# A minibinder against an L-2-haloalkanoic acid dehalogenase

A tryptophan in a target loop is the landmark of this site, with binder side chains gathered around its broad ring. The target is an L-2-haloalkanoic acid dehalogenase from Paenibacillaceae, and the binder has 87 residues. All structures and outcomes here come from computation, not from measurements of affinity.

Target sequence: MITTVVFDLDGTLLDRDTSLIRFVQDQYDRLLLHDAAVDREVYVRRFVELDRRGYVWKDQVYRQLIEEFALPLPWDTLLTDYISEFHQHCVGFPNLYAALDSLKGKGIKLGLISNGYGEFQYNNIKGLGIEPYFDIIAISEWEGLRKPDPRIFANTLSRLKSKAEESIYVGDHPDNDVTASRRIGMKGIWKRDPYYDPDFAKDGEITDLLEIMNYLQN

Starting binder: MQFSGLGQRGDPDEILRELQELENEMMGGQDIEALDFSDQENEQAVYELYQSPEHREMVEEFAASKGLTPEELEELRRFMRIRLYPR

Co-folded model of the target and the binder:
């Protein structure tokens, strides 16, 4: 019997690809529209390319954009705006709220583990409107531990008063989420992402968040 | 984040570049900005670097050599924390 579900944030609950585009469009419109020569759609497309799904440091992304397009703002101004404003553009994957409502309605305890800069990640959790659903939120900067370190999973379960064998972890990253959670005895459910090779051990996989309900008996 | 506030210690972008050269030396000469962080081993290596006592000491010595105030050092450390968690 599953009593607990723990989620990753980015790429699992938060649709980061869509949220990023929305933020970049808004930042361009607020800070660059009147002073930059570069076309809006060209700028947005290039930002997304340079960002490489979050695997490139944002200060690098901005320094490169400034060089390529001769932008009239310092990179640290743009980075500060990114950190403070991204949360206003967060969108969730389909059925996010329906899935969380259903889990809470079944009496399932909910946890969230996110690797990230604490201020930024927490603002995004609030920006999605999902903070009230979670009994425990663990953000790696604030915890002093990050996935795949087994201690961040174990500490989160301890705070939830949950046993690993009664708990599911749902995430998009094969190593940091699925393999790491399974190593401490949780069921590791992969939220499919074509960026990653699917050939790894898992207890199941989903494409829609409502499919989590199929694993509560297993 | 106000890296431009370091301007009284020299060109802020040059100060950042100098710091990054020291970090690259600690990584065996690898350019940490060129690492592919979708590769878990690279992400882990930079995480371990930034969490190491050696890196902390280097950053403190660098800050002292540039005459940074405690507040300026904290801004630099905040920048490092933002980098450490790149999503």
């Amino acid at each position: 019997m599953i009593t607990t579900v723990v989620f990753d944030l980015d790429g699992t609950l938060l649709d980061r690809d869509t949220s990023l585009i929305r933020f970049v469009q808004d930042q361009y419109d607020r800070l660059l529209l009147h002073d930059a020569a570069v076309d809006r759609e060209v700028y947005v497309r290039r930002f997304v390319e340079l960002d490489r799904r979050g695997y490139v440091w944002k200060d690098q992304v901005y320094r490169q954009l400034i060089e390529e397009f001769a932008l009239p703002l310092p990179w640290d101004t743009l980075l500060t705006d990114y950190i403070s404003e991204f949360h206003q553009h967060c969108v969730g994957f389909p059925n996010l709220y329906a899935a969380l409502d259903s889990l809470k309605g079944k009496g399932i305890k909910l946890g969230l583990i996110s690797n990230g800069y604490g201020e930024f990640q927490y603002n995004n959790i609030k920006g999605l409107g999902i903070e009230p659903y979670f009994d425990i939120i663990a953000i790696s900067e604030w915890e002093g531990l990050r996935k795949p370190d087994p201690r961040i999973f174990a500490n989160t379960l301890s705070r939830l008063k949950s046993k690993a064998e009664e708990s599911i972890y749902v995430g998009d990253h094969p190593d940091n989420d699925v393999t790491a959670s399974r190593r401490i005895g949780m069921k590791g459910i992969w939220k499919r992402d074509p960026y990653y090779d699917p050939d790894f051990a898992k207890d199941g996989e989903i494409t829609d968040l409502l499919e989590i309900m199929n694993y509560l008996q297993n | 984040m106000q890296f431009s506030g370091l301007g009284q210690r020299g060109d802020p972008d040059e100060i950042l570049r100098e710091l990054q050269e020291l970090e690259n030396e600690m990584m065996g000469g690898q350019d940490i900005e060129a690492l592919d962080f979708s590769d878990q081993e690279n992400e882990q290596a930079v995480y371990e670097l930034y969490q190491s006592p050696e890196h902390r000491e280097m950053v403190e010595e660098f800050a002292a050599s540039k005459g940074l105030t405690p507040e300026e050092l904290e801004e630099l450390r905040r920048f490092m924390r933002i980098r450490l968690y790149p999503r």

That tryptophan is target W57, contacted by binder I32, E33, F37, V46, R83 and P86. Each variant is built on the running best, initially the starting binder, and compared with it.

## Helix 4 and the N-terminal loop

What happens with L35I/E43M/Y85D, in a binder loop, helix 2 and helix 4?

Result: The variant ranks far worse. Originally, binder Y85 lies against target G116, Y117, S140 and E141, binder E43 forms a salt bridge with target R146, and binder L35 has no lasting contact. The variant cannot be placed on the target with confidence. Trading a ring for a negative charge beside target E141 could be costly, as could losing the salt bridge, but neither is tested alone.

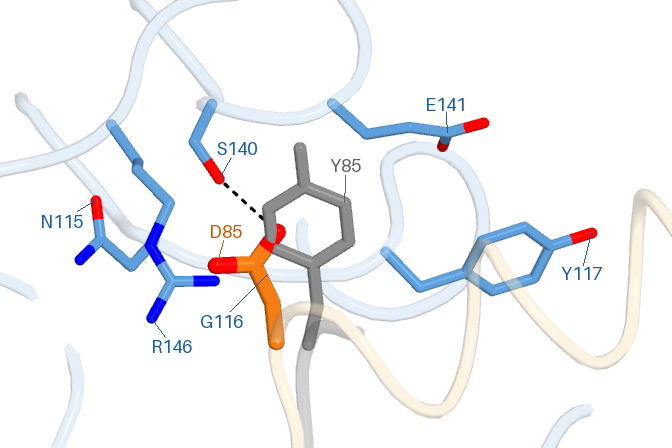
Y85D near target G116, Y117, S140 and E141, with the old side chain gray, the new one orange and target residues blue. Only one of the repeated predictions is pictured each time, with dashes for its possible hydrogen bonds; the discussion ignores those that don't recur across predictions.

Does G7S, in the binder's N-terminal loop, make a difference?

Result: It is predicted to be tolerated, ranking about the same. Neither glycine nor serine holds a contact with the target, so the added hydroxyl appears to have nothing to act on. G7 stays.

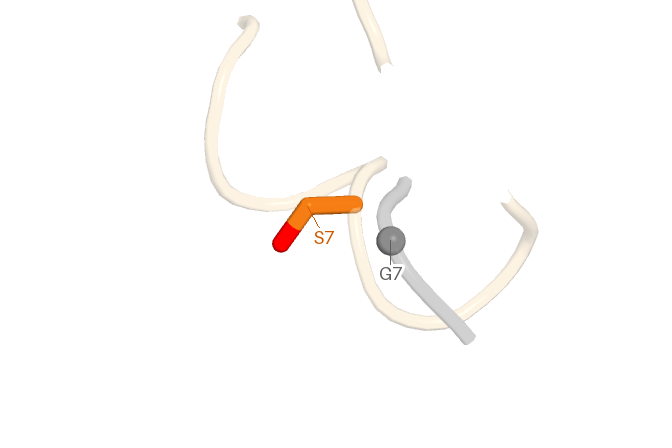
G7S, with no target residue near enough to be drawn.

What follows from F79G in binder helix 4?

Result: It is predicted to weaken binding greatly. The phenylalanine rests against target D59, W75 and L79, while glycine keeps none of these contacts. Nearby, binder R78 loses its links to target Y117 and E119. This lone mutation suggests that the spot needs a side chain to fill it, although glycine may also loosen the helix.

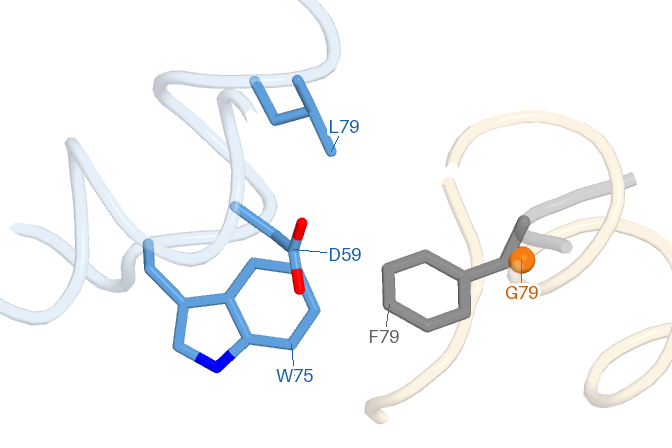
F79G beside target D59, W75 and L79.

How does the binder fare with F3L/Q40N/I82E, spread over the N-terminal loop and helices 2 and 4?

Result: It is predicted to bind worse. Binder L3 preserves the phenylalanine's contacts with target W75 and D76, and N40 hydrogen-bonds to target N176, which glutamine only grazed. Binder I82 touched both target I83 and Y117, but glutamate reaches only I83. A charge on this largely nonpolar patch is a plausible cause, though not an isolated one.

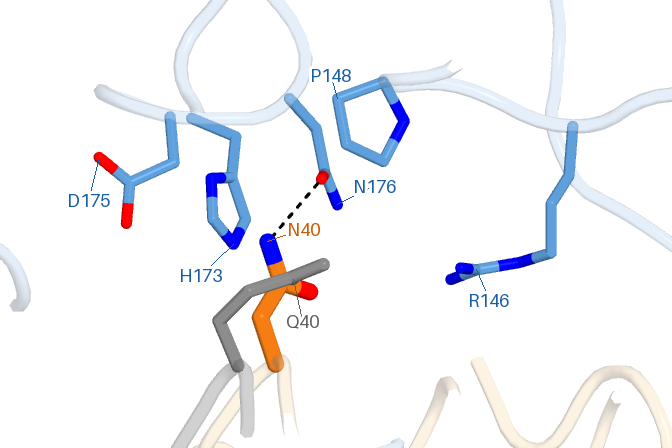
Q40N among target R146, P148, H173, D175 and N176.

What about Y50D/R83I/R87L, in binder helix 2, helix 4 and the tail?

Result: The combination is predicted to diminish binding. Binder Y50 only brushed target W57, and its replacement puts a negative charge near target E141. Isoleucine at binder 83 retains the backbone hydrogen bond to W57 but loses arginine's packing there and its salt bridge with target D59. Binder L87 gains nonpolar contacts with target I83, Y117 and F120, apparently too little to compensate.

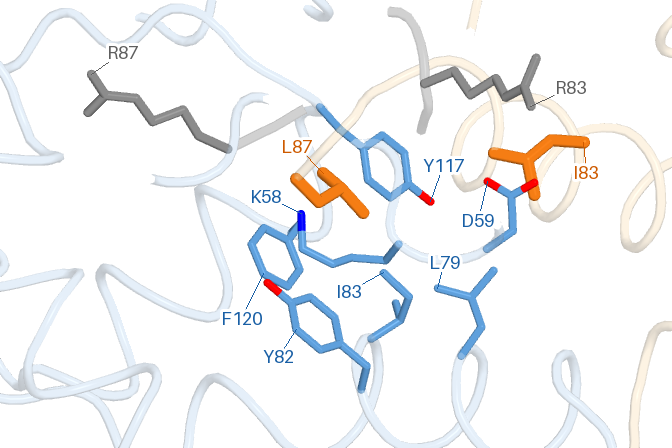
R87L and R83I, with target K58, D59, Y82, I83, Y117 and F120.

How much does reversing a charge in binder helix 4, with R78E, matter?

Result: The rank is essentially unchanged. Glutamate gives up arginine's salt bridge with target E119 but still hydrogen-bonds to target Y117. That bridge therefore seems dispensable, a reminder that a charge pair need not contribute much. The running best keeps R78.

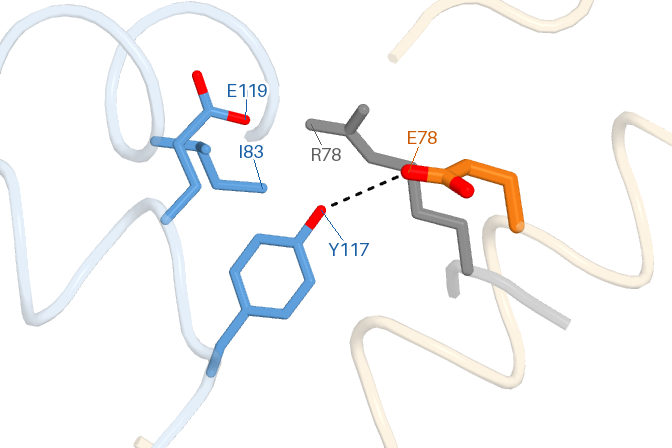
R78E near target I83, Y117 and E119.

## Around target W57 and D59

Where does F37L/F79V/R83T, in a binder loop and helix 4, leave the design?

Result: It is predicted to be very damaging. Binder L37 still meets target W57, as phenylalanine did. Binder V79, however, loses the hold on target D59, W75 and L79, and T83 touches W57 without arginine's backbone hydrogen bond or its salt bridge to D59. Both replacements are probably too short, and their branching near the backbone also suits a helix poorly.

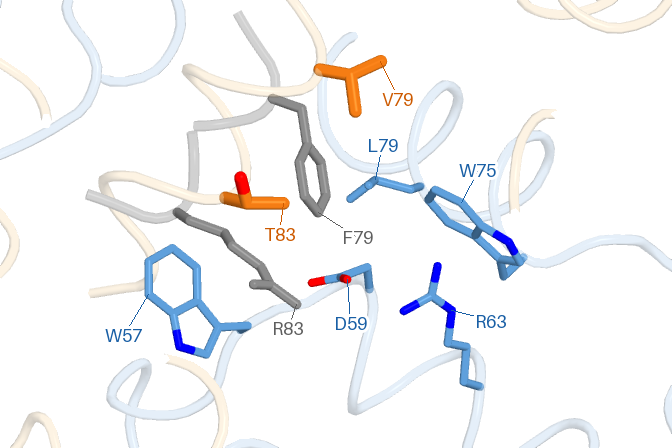
R83T and F79V, with target W57, D59, R63, W75 and L79.

How does E33I/Y47F/R83Q, in a binder loop and helices 2 and 4, compare?

Result: This variant is predicted to bind far worse. Binder I33 stays against target W57 and Q60 but lacks glutamate's salt bridge with target R63. Binder Q83 offers target D59 a neutral hydrogen bond in place of a salt bridge. Binder F47 keeps tyrosine's contact with target R146 and adds G144 and L145. The neighboring target charges D59 and R63 both lose their original partners, which may explain the drop.

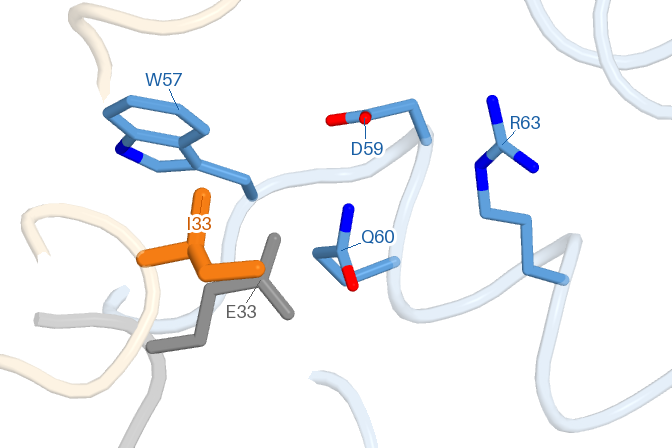
E33I beside target W57, D59, Q60 and R63.

What comes of Q40M/I82V/R83K, in binder helices 2 and 4?

Result: It ranks worse. Binder M40 settles against target P148, H173 and D175, which glutamine only skimmed, and V82 keeps isoleucine's contacts with target I83 and Y117. Binder K83 reaches target W57 and D59 but forms no salt bridge. Positive charge alone may not replace arginine's reach and broad hydrogen-bonding tip, though the other mutations could share the cost.

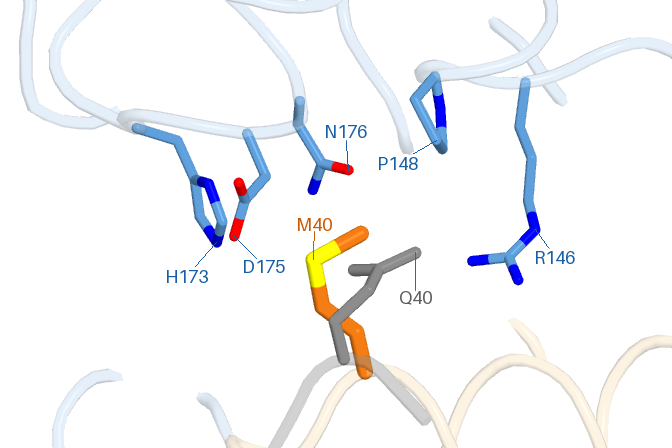
Q40M among target R146, P148, H173, D175 and N176.

## The binder's loops and the start of helix 2

Does M1G, at the binder's N-terminus, alter the picture?

Result: Predicted binding stays about level. Methionine has no persistent target contact, and glycine only brushes target D76 and T77. This side chain seems to contribute little, and the mutation is not carried forward.

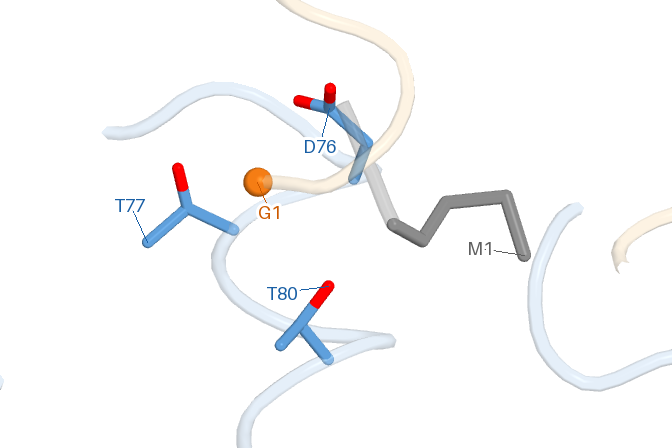
M1G near target D76, T77 and T80, with the old binder laid onto the new pose.

What does a positive charge in binder helix 2, from Q40K, do?

Result: It is predicted to be tolerated, with no clear gain. Lysine turns a glancing contact with target D175 into a salt bridge, while binder E43 stops packing against target R146. The changes may offset each other, or the new pair may gain little over being solvated. Q40 stays.

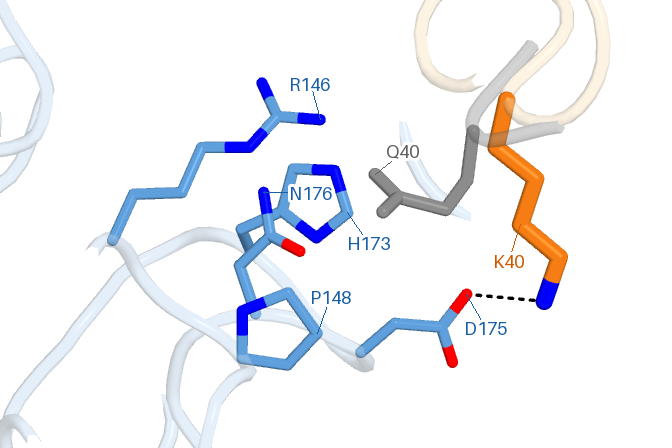
Q40K near target R146, H173, D175 and N176.

How do the binder's loops respond to S4K/I32W/S38L?

Result: The set is predicted to diminish binding sharply. Binder K4 loses serine's backbone hydrogen bond with target D76. Binder W32 only grazes target W57, where isoleucine fitted closely, and binder E33 also slips off that ring. Binder L38 keeps serine's contact with target Y55 and adds R52. The bulky tryptophan may disturb the loop around W57, but no variant separates these effects.

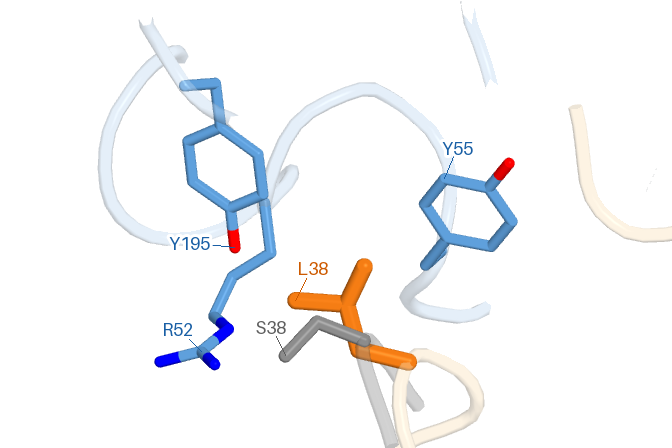
S38L beside target R52, Y55 and Y195.

Where does Q40H, in binder helix 2, rank?

Result: It ranks about even with the running best. Histidine lies against target D175 and hydrogen-bonds to it, where glutamine made only light contact. As with lysine, engaging D175 brings no evident benefit, and the mutation is not kept.

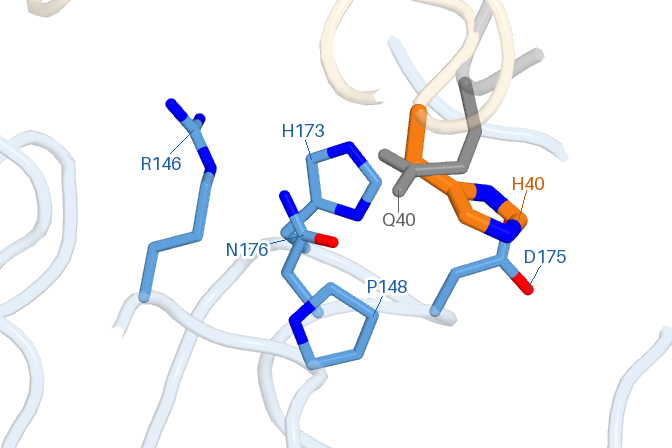
Q40H near target R146, H173, D175 and N176.

## Target W75 and the patch around Y117

What is the effect of G5N/P12M/F79L, in the binder's N-terminal loop and helices 1 and 4?

Result: It is predicted to strengthen binding and becomes the running best. Binder M12 reaches target W75, which proline did not, while position 5 remains out of contact. Leucine at binder 79 keeps phenylalanine's contacts with target D59 and W75, unlike glycine or valine. Binder F3 shifts from W75 to target L79, which position 79 no longer touches. Better nonpolar coverage around W75 is a reasonable explanation, but the credit belongs to the whole set.

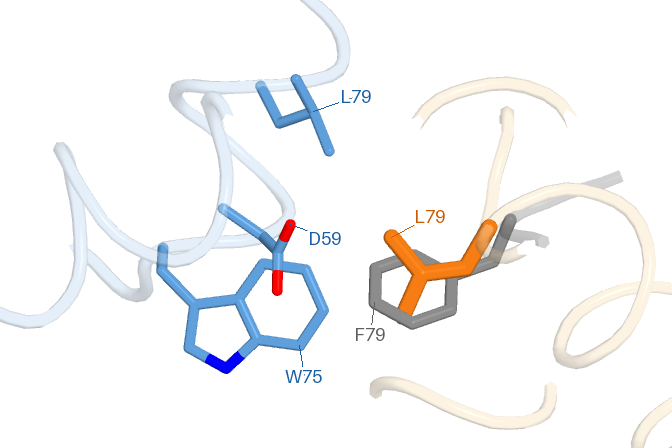
F79L beside target D59, W75 and L79.

With that set in place, what does P86L do in the binder's tail?

Result: It is predicted to boost binding and is carried forward. In this background, proline makes a backbone hydrogen bond with target K58. Leucine instead nestles against target Y82, I83, Y117 and F120. Covering this hydrophobic, aromatic patch probably drives the gain, although contacts elsewhere also shift.

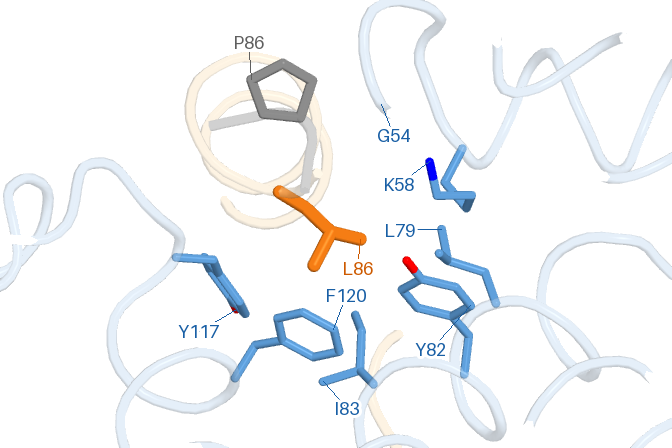
P86L with target K58, Y82, I83, Y117 and F120.

## What the target wants

The overall best design carries G5N/P12M/F79L/P86L. It ranks far better than the start, and its interface is predicted with confidence.

Final binder: MQFSNLGQRGDMDEILRELQELENEMMGGQDIEALDFSDQENEQAVYELYQSPEHREMVEEFAASKGLTPEELEELRRLMRIRLYLR

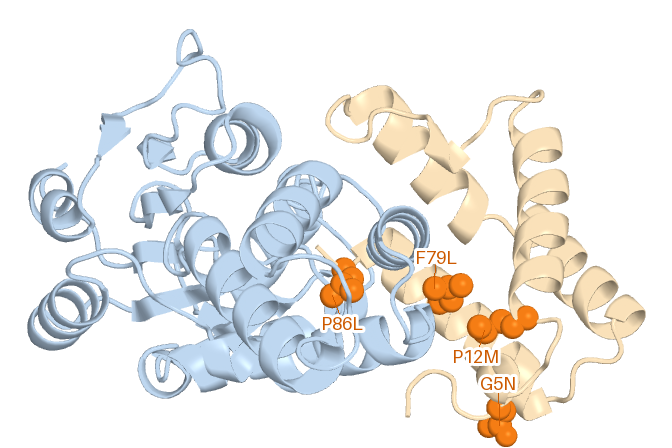
The whole final complex, with the target pale blue, the binder pale orange and side chains that differ from the start as orange spheres.

The predictions favor hydrophobic side chains on two target patches. Binder 79 needs enough reach to meet target W75 and D59, as leucine or phenylalanine has, and methionine at binder 12 may help. Leucine at binder 86 suits target Y82, I83, Y117 and F120, with binder I82 and Y85 alongside.

They also favor keeping binder R83 opposite target D59, binder E33 opposite target R63, and binder I32 against target W57, although this evidence comes from combined mutations. The substitutions tried alone at binder 1, 7, 40 and 78 matter little.

The clearest thing to avoid is stripping the side chain from binder 79. With less certainty, the predictions also disfavor valine there, acidic residues at binder 50, 82 or 85, and tryptophan at binder 32.